# Fitting a minibinder to a bacterial ferredoxin domain

A lysine stands out on a helix of the target, a bacterial (2Fe-2S) ferredoxin domain-containing protein. It offers a binder both a charged tip and a long hydrocarbon stem, and our 91-residue minibinder starts by meeting it with aspartates and a tyrosine. Nothing here was measured: all structures and binding effects are computed predictions.

Target sequence: MGKQDTSDLPNLGDLRHEEQRCLAICAGKKCAKAGSTLILHAAQTALQEVGLDSSTRIVLTRCQDQCEDGPVVTVVPGGYPYLNMRSQDMRPIVTSHIRDGVPVADLLPRRWRRRLERGTE

Starting binder: GRRLTLKEVERLVERVEGEFAKQGYRVVFRVEEDDDDDIFRFIVRIGDEYEFPLYVSGNEHNYDEYYKVLMSVVQIFIKQIERRERRRRRR

Computed backbone of the complex, before any changes:
């Protein structure tokens, strides 16, 4: 019961209307077991390397309902879910998606890759 | 990498609490081992009003990495609190 009464972690839906660029890192138990805090470190490092650490939010969230595919990082705006994250995946996400506005299709789930391919038509 | 013991984690937590106290933030961790031996569960209170659950793997980090993780997470929680407080005060 403390989760509803005392938890101050946002859920992913709370970020749906955010206009500021955001890396939403799932802090749920399964994602933590899969290594989400290593992903957090990689995100901080990658943002610092390209000078975006002051303009890009890192947000720790409640479970994003993708826990079997952790670690999970969702890019907002847009809601792009990067699943099964490895630390080395963060640099391409920061340089291509955050800095340059181009989602990293090869790191996205198949449904999202197909959506991006069709979007260029 | 060797799994950190609960005692080692408790020492790290005390250091983190102390560093934020120097900055004027009252941060209190409650540390519990979870039924999964590979994870530590924390409840992080900041001030009187804010409380965050936090899970961290017990065997993915050496001592220095774990310390940096806990420091970073608390900084993120403080930023979230400050953002929330600014929104409350907007006119």
């Amino acid at each position: 019961m403390g989760k509803q009464d005392t938890s101050d972690l946002p859920n992913l839906g709370d970020l749906r209307h955010e206009e500021q660029r955001c890396l939403a890192i799932c802090a749920g138990k399964k994602c933590a077991k899969a290594g989400s805090t290593l992903i957090l470190h990689a995100a901080q490092t990658a943002l610092q390397e390209v000078g975006l650490d002051s303009s890009t939010r890192i947000v720790l969230t409640r479970c994003q309902d993708q826990c079997e595919d952790g670690p999970v990082v969702t890019v907002v705006p847009g809601g792009y879910p990067y699943l099964n994250m490895r630390s080395q995946d963060m640099r391409p996400i920061v340089t291509s998606h955050i800095r340059d506005g181009v989602p990293v299709a090869d790191l996205l789930p198949r449904r999202w890759r197909r959506r991006l391919e069709r979007g260029t038509e | 990498g060797r799994r950190l013991t609960l005692k080692e984690v408790e020492r790290l937590v005390e250091r983190v609490e102390g560093e934020f106290a120097k900055q004027g933030y009252r941060v209190v961790f409650r540390v519990e081992e979870d039924d999964d031996d590979d994870i530590f569960r924390f409840i992080v209170r900041i001030g009187d009003e804010y409380e965050f659950p936090l899970y961290v793997s017990g065997n993915e980090h050496n001592y220095d990495e774990y310390y940096k993780v806990l420091m970073s997470v608390v900084q993120i929680f403080i930023k979230q609190i400050e953002r929330r407080e600014r929104r409350r005060r907007r006119r």

That lysine is the target's Lys29. Elsewhere, the binder's third strand runs beside the target's Asp8 and Leu9, and its second helix covers the target's Leu40, Ile58 and Leu60. Each step makes replacements in the working design, the best binder so far, and is judged against it.

## 1. E60D+Y66Q

With E60D+Y66Q in place, predicted binding is about the same, so the starting binder remains the working design. The shorter acid at position 60 still rests against the target's Leu38, and neither residue at position 66 makes a lasting target contact.

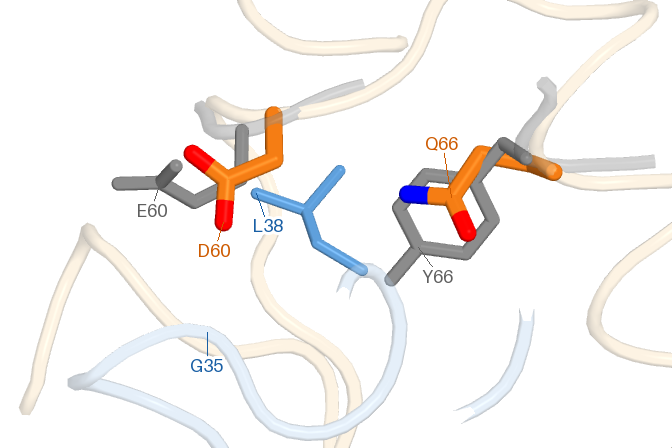
E60D+Y66Q near the target's Gly35 and Leu38, with old side chains gray, new ones orange and target residues blue. Each close-up shows one of several predicted models, with close polar atoms joined by dashes; only those that persist from model to model count as bonds in the text.

## 2. Y50R+F77I

For Y50R+F77I, predicted binding is lower, and the pair is dropped. The binder's Arg50 forms a salt bridge with the target's Asp8, but its neighbors lose ground: Glu51 gives up a hydrogen bond to that aspartate, and Phe52 leaves the target's Asp8 and Leu9. Isoleucine at 77 also misses the target's Leu60, which phenylalanine reaches. Either replacement could be responsible.

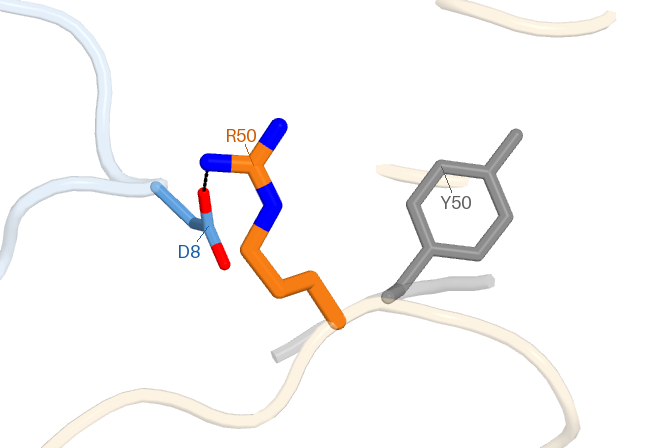
Y50R beside the target's Asp8.

## 3. D35F+D36L

The binder bearing D35F+D36L is predicted to engage the target about as tightly as the working design, which stays. Salt bridges from these positions to the target's Lys29 and Lys33 disappear, but the binder's Asp37 takes up the latter lysine. This acidic loop may have charges to spare.

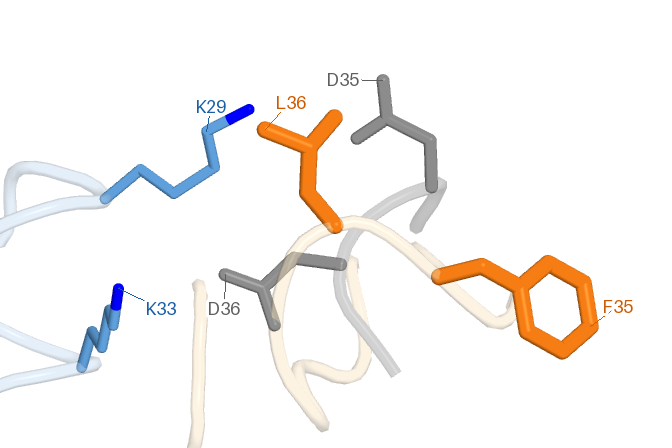
D35F+D36L with the target's Lys29 and Lys33.

## 4. R91Q

If you make R91Q, modelled binding stays put, and the replacement is not kept. The binder's last residue has no persistent target contact in either form.

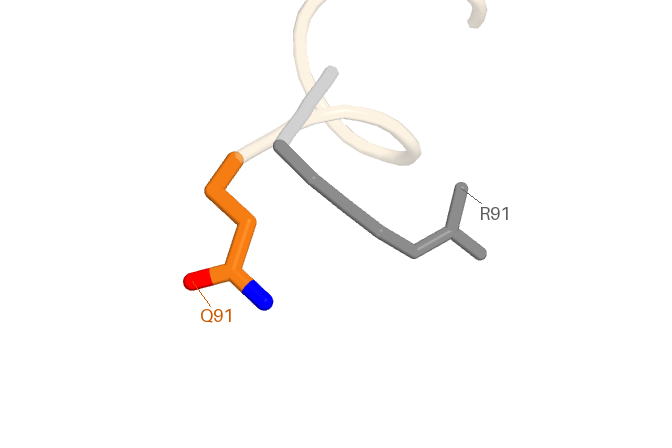
R91Q, with the old binder overlaid on the new pose and no target residue near enough to draw.

## 5. I39L

I39L is predicted to stabilize the complex, and it joins the working design. Isoleucine on the binder's second strand touches the target's Ala32 and Lys33; leucine keeps both and adds Lys29. The two side chains are the same size, so the gain probably comes from shape, with leucine branching one carbon farther from the backbone.

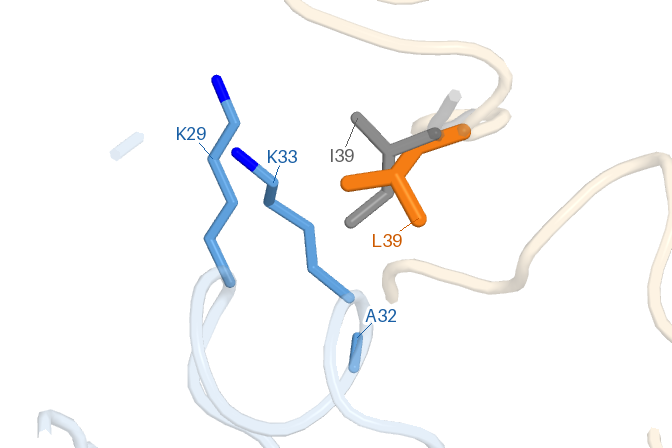
I39L against the target's Lys29, Ala32 and Lys33.

## 6. S72T+R84S

For predicted binding, S72T+R84S is harmful and is set aside. The binder's Thr72 preserves the hydrogen bond to the target's Gln44 and nestles against its Leu40, though the binder's Ile76 loses that leucine. Serine at 84 forfeits arginine's salt bridge and backbone hydrogen bond with the target's Asp8, a plausible cost that this pair cannot isolate.

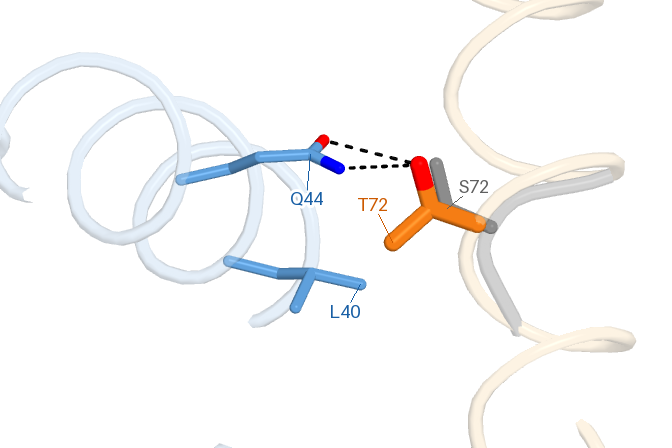
S72T beside the target's Leu40 and Gln44.

## 7. I76L

With I76L in place, computed binding is essentially unchanged, so isoleucine stays. Both side chains cover the target's Leu40, Ile58 and Leu60. The same swap as in step 5 finds no new partner here.

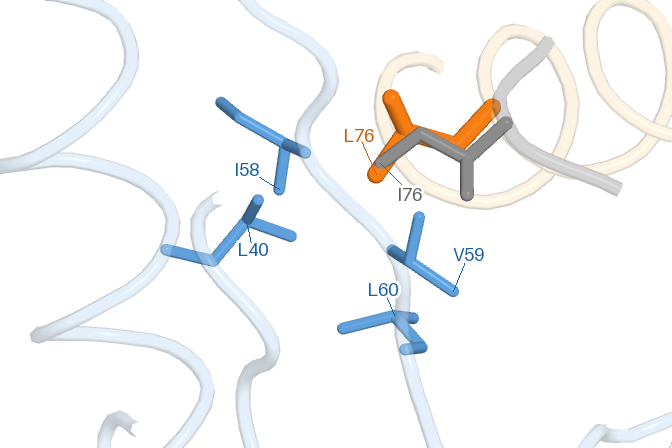
I76L facing the target's Leu40, Ile58, Val59 and Leu60.

## 8. D36M+V73W

For D36M+V73W, expected binding is lower, and neither is kept. Valine at 73 touches the target's Leu60, while tryptophan also reaches its Ala27, Thr37 and Leu40. Methionine at 36 loses the salt bridge to the target's Lys33, as the binder's Asp37 gains one to the target's Lys29. Since step 3 tolerates losing that acid, suspicion falls on the bulky ring, which may crowd the interface.

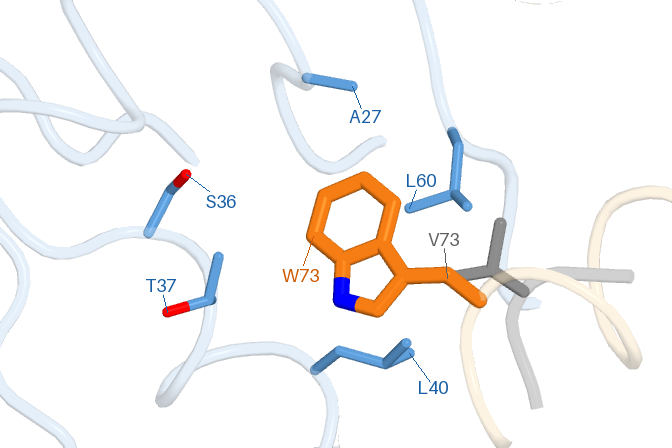
V73W among the target's Ala27, Ser36, Thr37, Leu40 and Leu60.

## 9. V56I+N59K

The binder bearing V56I+N59K is predicted to engage the target more tightly and becomes the working design. The contacts do not explain why. Isoleucine at 56 only grazes the target's Thr37, where valine sits against it, and position 59 has no regular partner before or after. The binder's Pro53 also loses the target's Leu9.

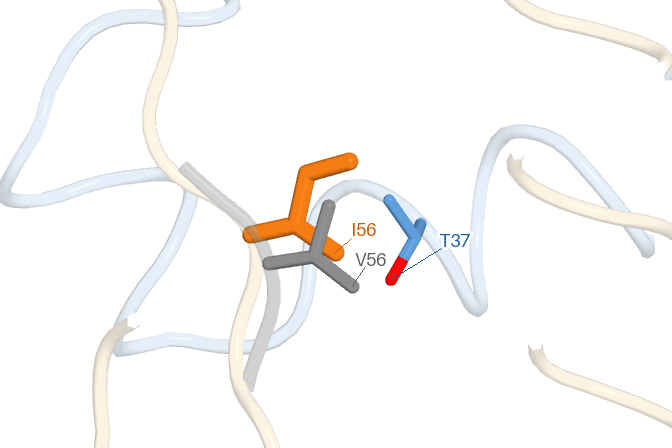
V56I near the target's Thr37.

## 10. V69L

If you make V69L, predicted binding holds level, and valine is retained. Either residue leans on the target's Thr37, so the extra carbon appears to add little.

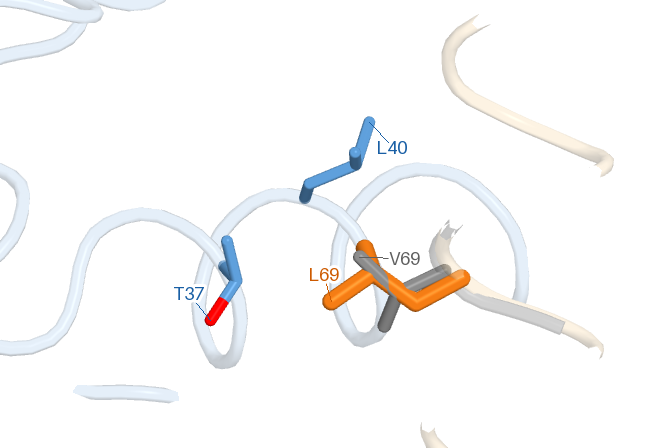
V69L with the target's Thr37 and Leu40.

## 11. F77D+R87I

F77D+R87I destabilizes the modelled complex and is discarded. Phenylalanine at 77 lies against the target's Leu9 and Leu60, whereas aspartate, a poor match for such oily neighbors, merely brushes the first. Isoleucine at 87 also removes a salt bridge to the target's Glu18. Both losses may contribute.

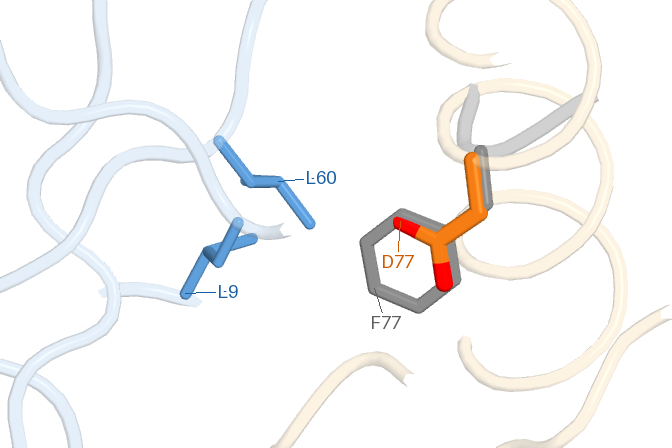
F77D beside the target's Leu9 and Leu60.

## 12. P53L

For computed binding, P53L makes little difference, and the working design is unchanged. Proline touches the target's Gln4 and Ser7; leucine instead makes a backbone hydrogen bond with that serine, perhaps because it has the amide hydrogen proline lacks. The binder's Ile56 gains contact with the target's Thr37, while the binder's Tyr50 loses the target's Asp8, so the changes may cancel.

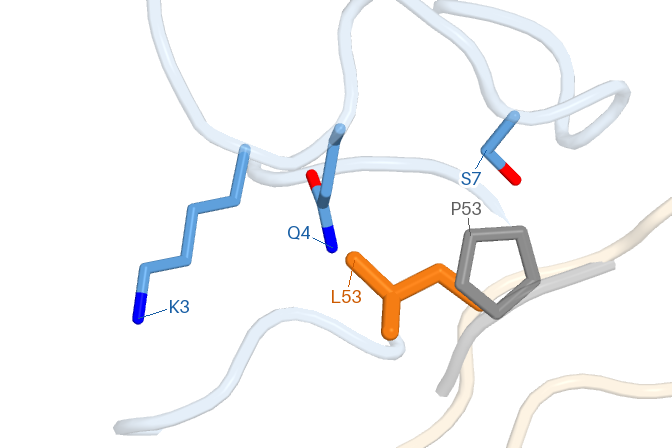
P53L near the target's Lys3, Gln4 and Ser7.

## 13. Y55V+H61N

With Y55V+H61N in place, predicted binding is far weaker, and the pair is rejected. Position 55 trades the target's Lys29 for its Ala32. Histidine at 61 hydrogen-bonds to the target's Thr37 and sits against it and Leu38, but asparagine only skims that leucine. The binder's Leu39, Glu60 and Ile76 lose contacts too, suggesting a wider loosening.

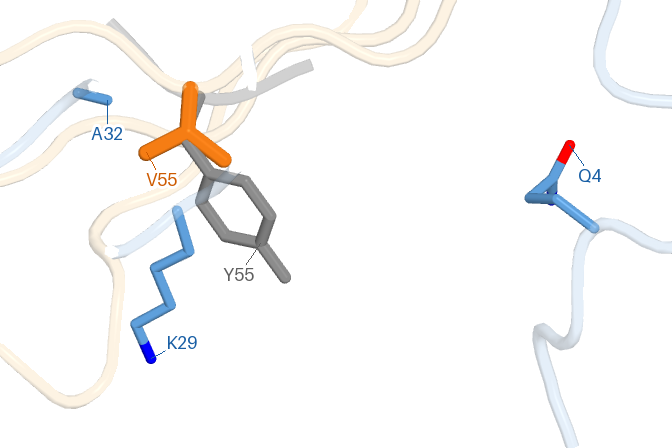
Y55V with the target's Gln4, Lys29 and Ala32.

## 14. S57A

For S57A, modelled binding is lower, so serine stays. Both residues scarcely reach the target's Ala32, and the contacts leave the decline unexplained. The hydroxyl might support the binder's own structure.

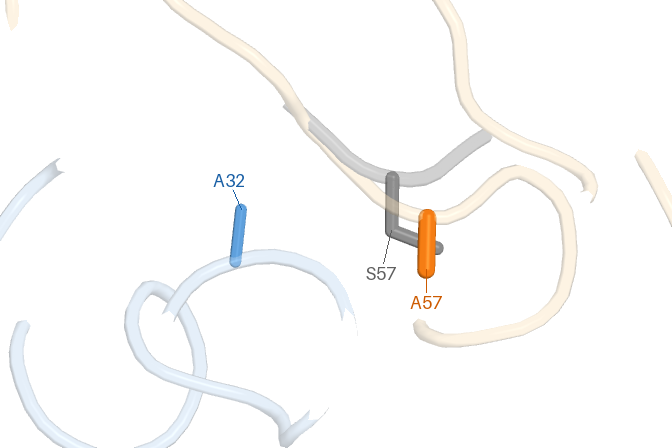
S57A near the target's Ala32.

## 15. Y55G

The binder bearing Y55G is expected to engage the target far less tightly and is not kept. Glycine removes the ring lying against the target's Lys29, and the binder's Arg41 now sits near that like charge. The binder's Ile76 also loses the target's Leu60. This single replacement isolates the tyrosine's importance, probably both as a surface for the lysine and as a better strand former than glycine.

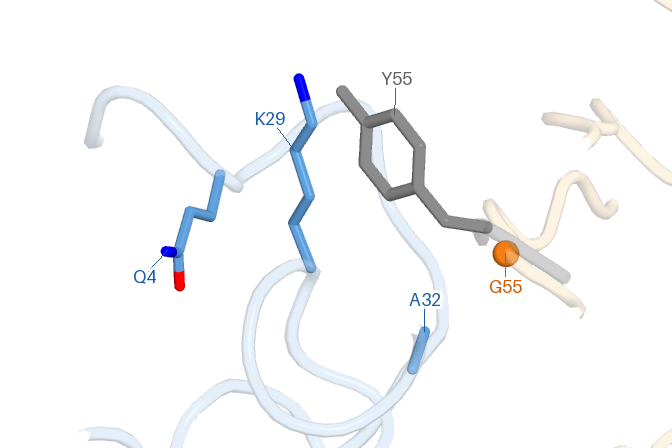
Y55G with the target's Gln4, Lys29 and Ala32.

## 16. D38G

If you make D38G, predicted binding goes down, so aspartate remains. Its salt bridge to the target's Lys33 vanishes and the binder shifts on the target. Lost charge, added loop flexibility or both could be the cause.

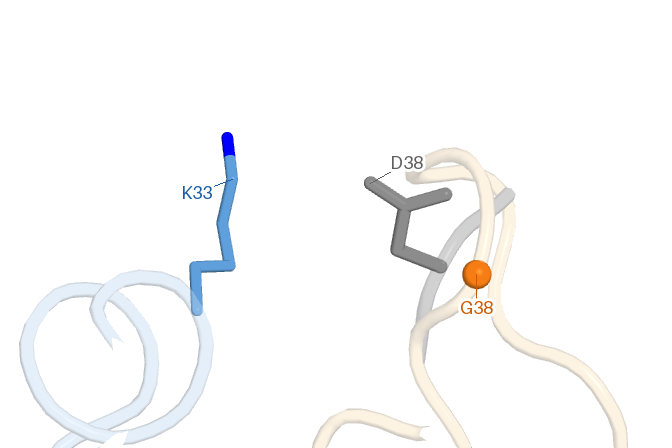
D38G beside the target's Lys33.

## 17. P53L+E60F

P53L+E60F is predicted to stabilize the complex, and both enter the working design. Glutamate at 60 touches only the target's Leu38, while phenylalanine also spreads over its Lys33, Ala34 and Gly35, where small residues plausibly leave room for a flat ring. The binder's Leu53 again makes a backbone hydrogen bond with the target's Ser7. Because P53L alone is neutral, the ring likely supplies the gain, though the two may cooperate.

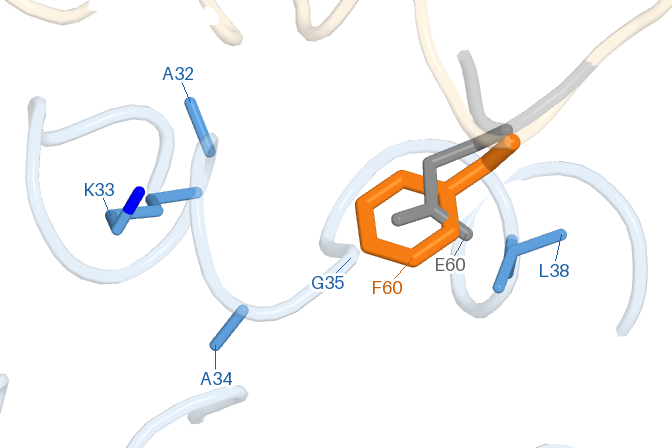
E60F with the target's Ala32, Lys33, Ala34, Gly35 and Leu38.

## 18. Y55G+K68A

For expected binding, Y55G+K68A is harmful and is dropped. Position 55 again loses the target's Lys29, and the binder's Asp38 loses its salt bridge to the target's Lys33. Position 68 has no stable target contact either way, so step 15 makes the missing tyrosine the likelier cause.

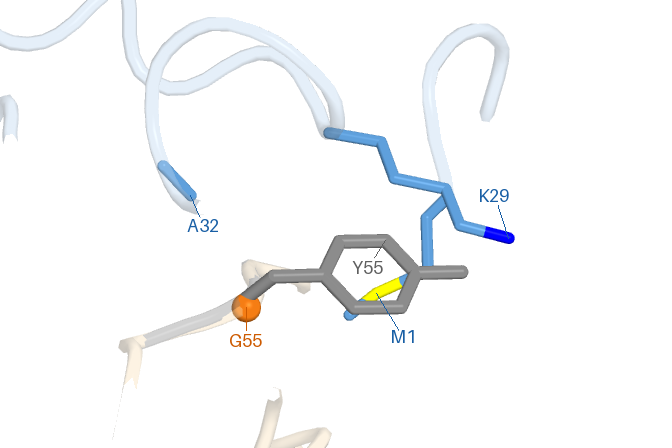
Y55G near the target's Met1, Lys29 and Ala32.

## 19. S57A+I76V

With S57A+I76V in place, predicted binding is weaker, and the working design stands. The shorter valine keeps the target's Ile58 and Leu60 but misses Leu40. Position 57 still hardly meets the target's Ala32, and the binder's Asp38 parts from the target's Lys33. S57A is unfavorable alone, so valine's share is uncertain.

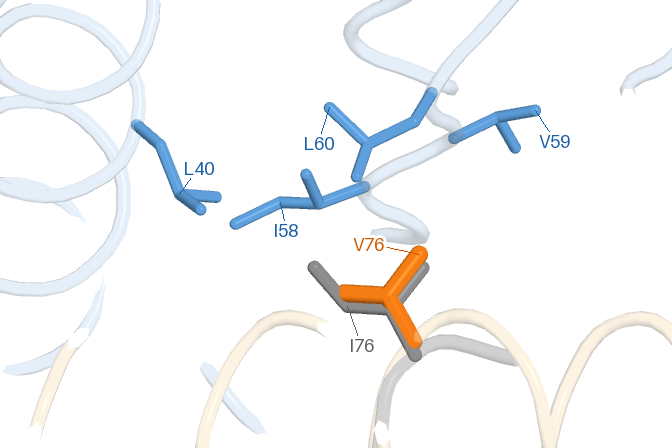
I76V facing the target's Leu40, Ile58, Val59 and Leu60.

## What this target wants

The best design carries I39L+P53L+V56I+N59K+E60F. It is predicted to bind far better than the starting binder, and its interface is modelled with confidence.

Final binder: GRRLTLKEVERLVERVEGEFAKQGYRVVFRVEEDDDDDLFRFIVRIGDEYEFLLYISGKFHNYDEYYKVLMSVVQIFIKQIERRERRRRRR

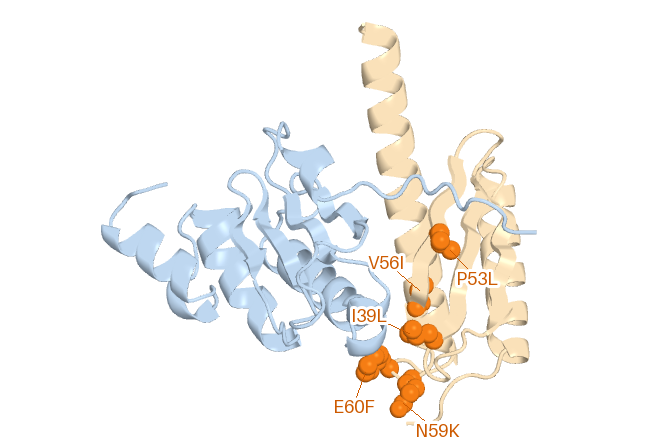
The final complex, with the target pale blue, the binder pale orange and side chains that differ from the start as orange spheres.

The predictions favor nonpolar and aromatic cover for the target's stretch from Lys29 to Leu38: leucine at binder position 39, tyrosine at 55 and phenylalanine at 60, the last tested only alongside leucine at 53. They also favor keeping the binder's Asp38 opposite the target's Lys33 and, for less clear reasons, the binder's Ser57 and its Ile56 and Lys59 pair.

On the second helix, isoleucine or leucine serves at 76. Evidence from paired replacements only supports keeping a hydrogen-bonding histidine at 61, a compact valine at 73, phenylalanine at 77, and arginines at 84 and 87 facing the target's Asp8 and Glu18. With the same caution, avoid great bulk at 73 and small or charged residues at 77. Above all, the predictions argue against stripping the ring from binder position 55.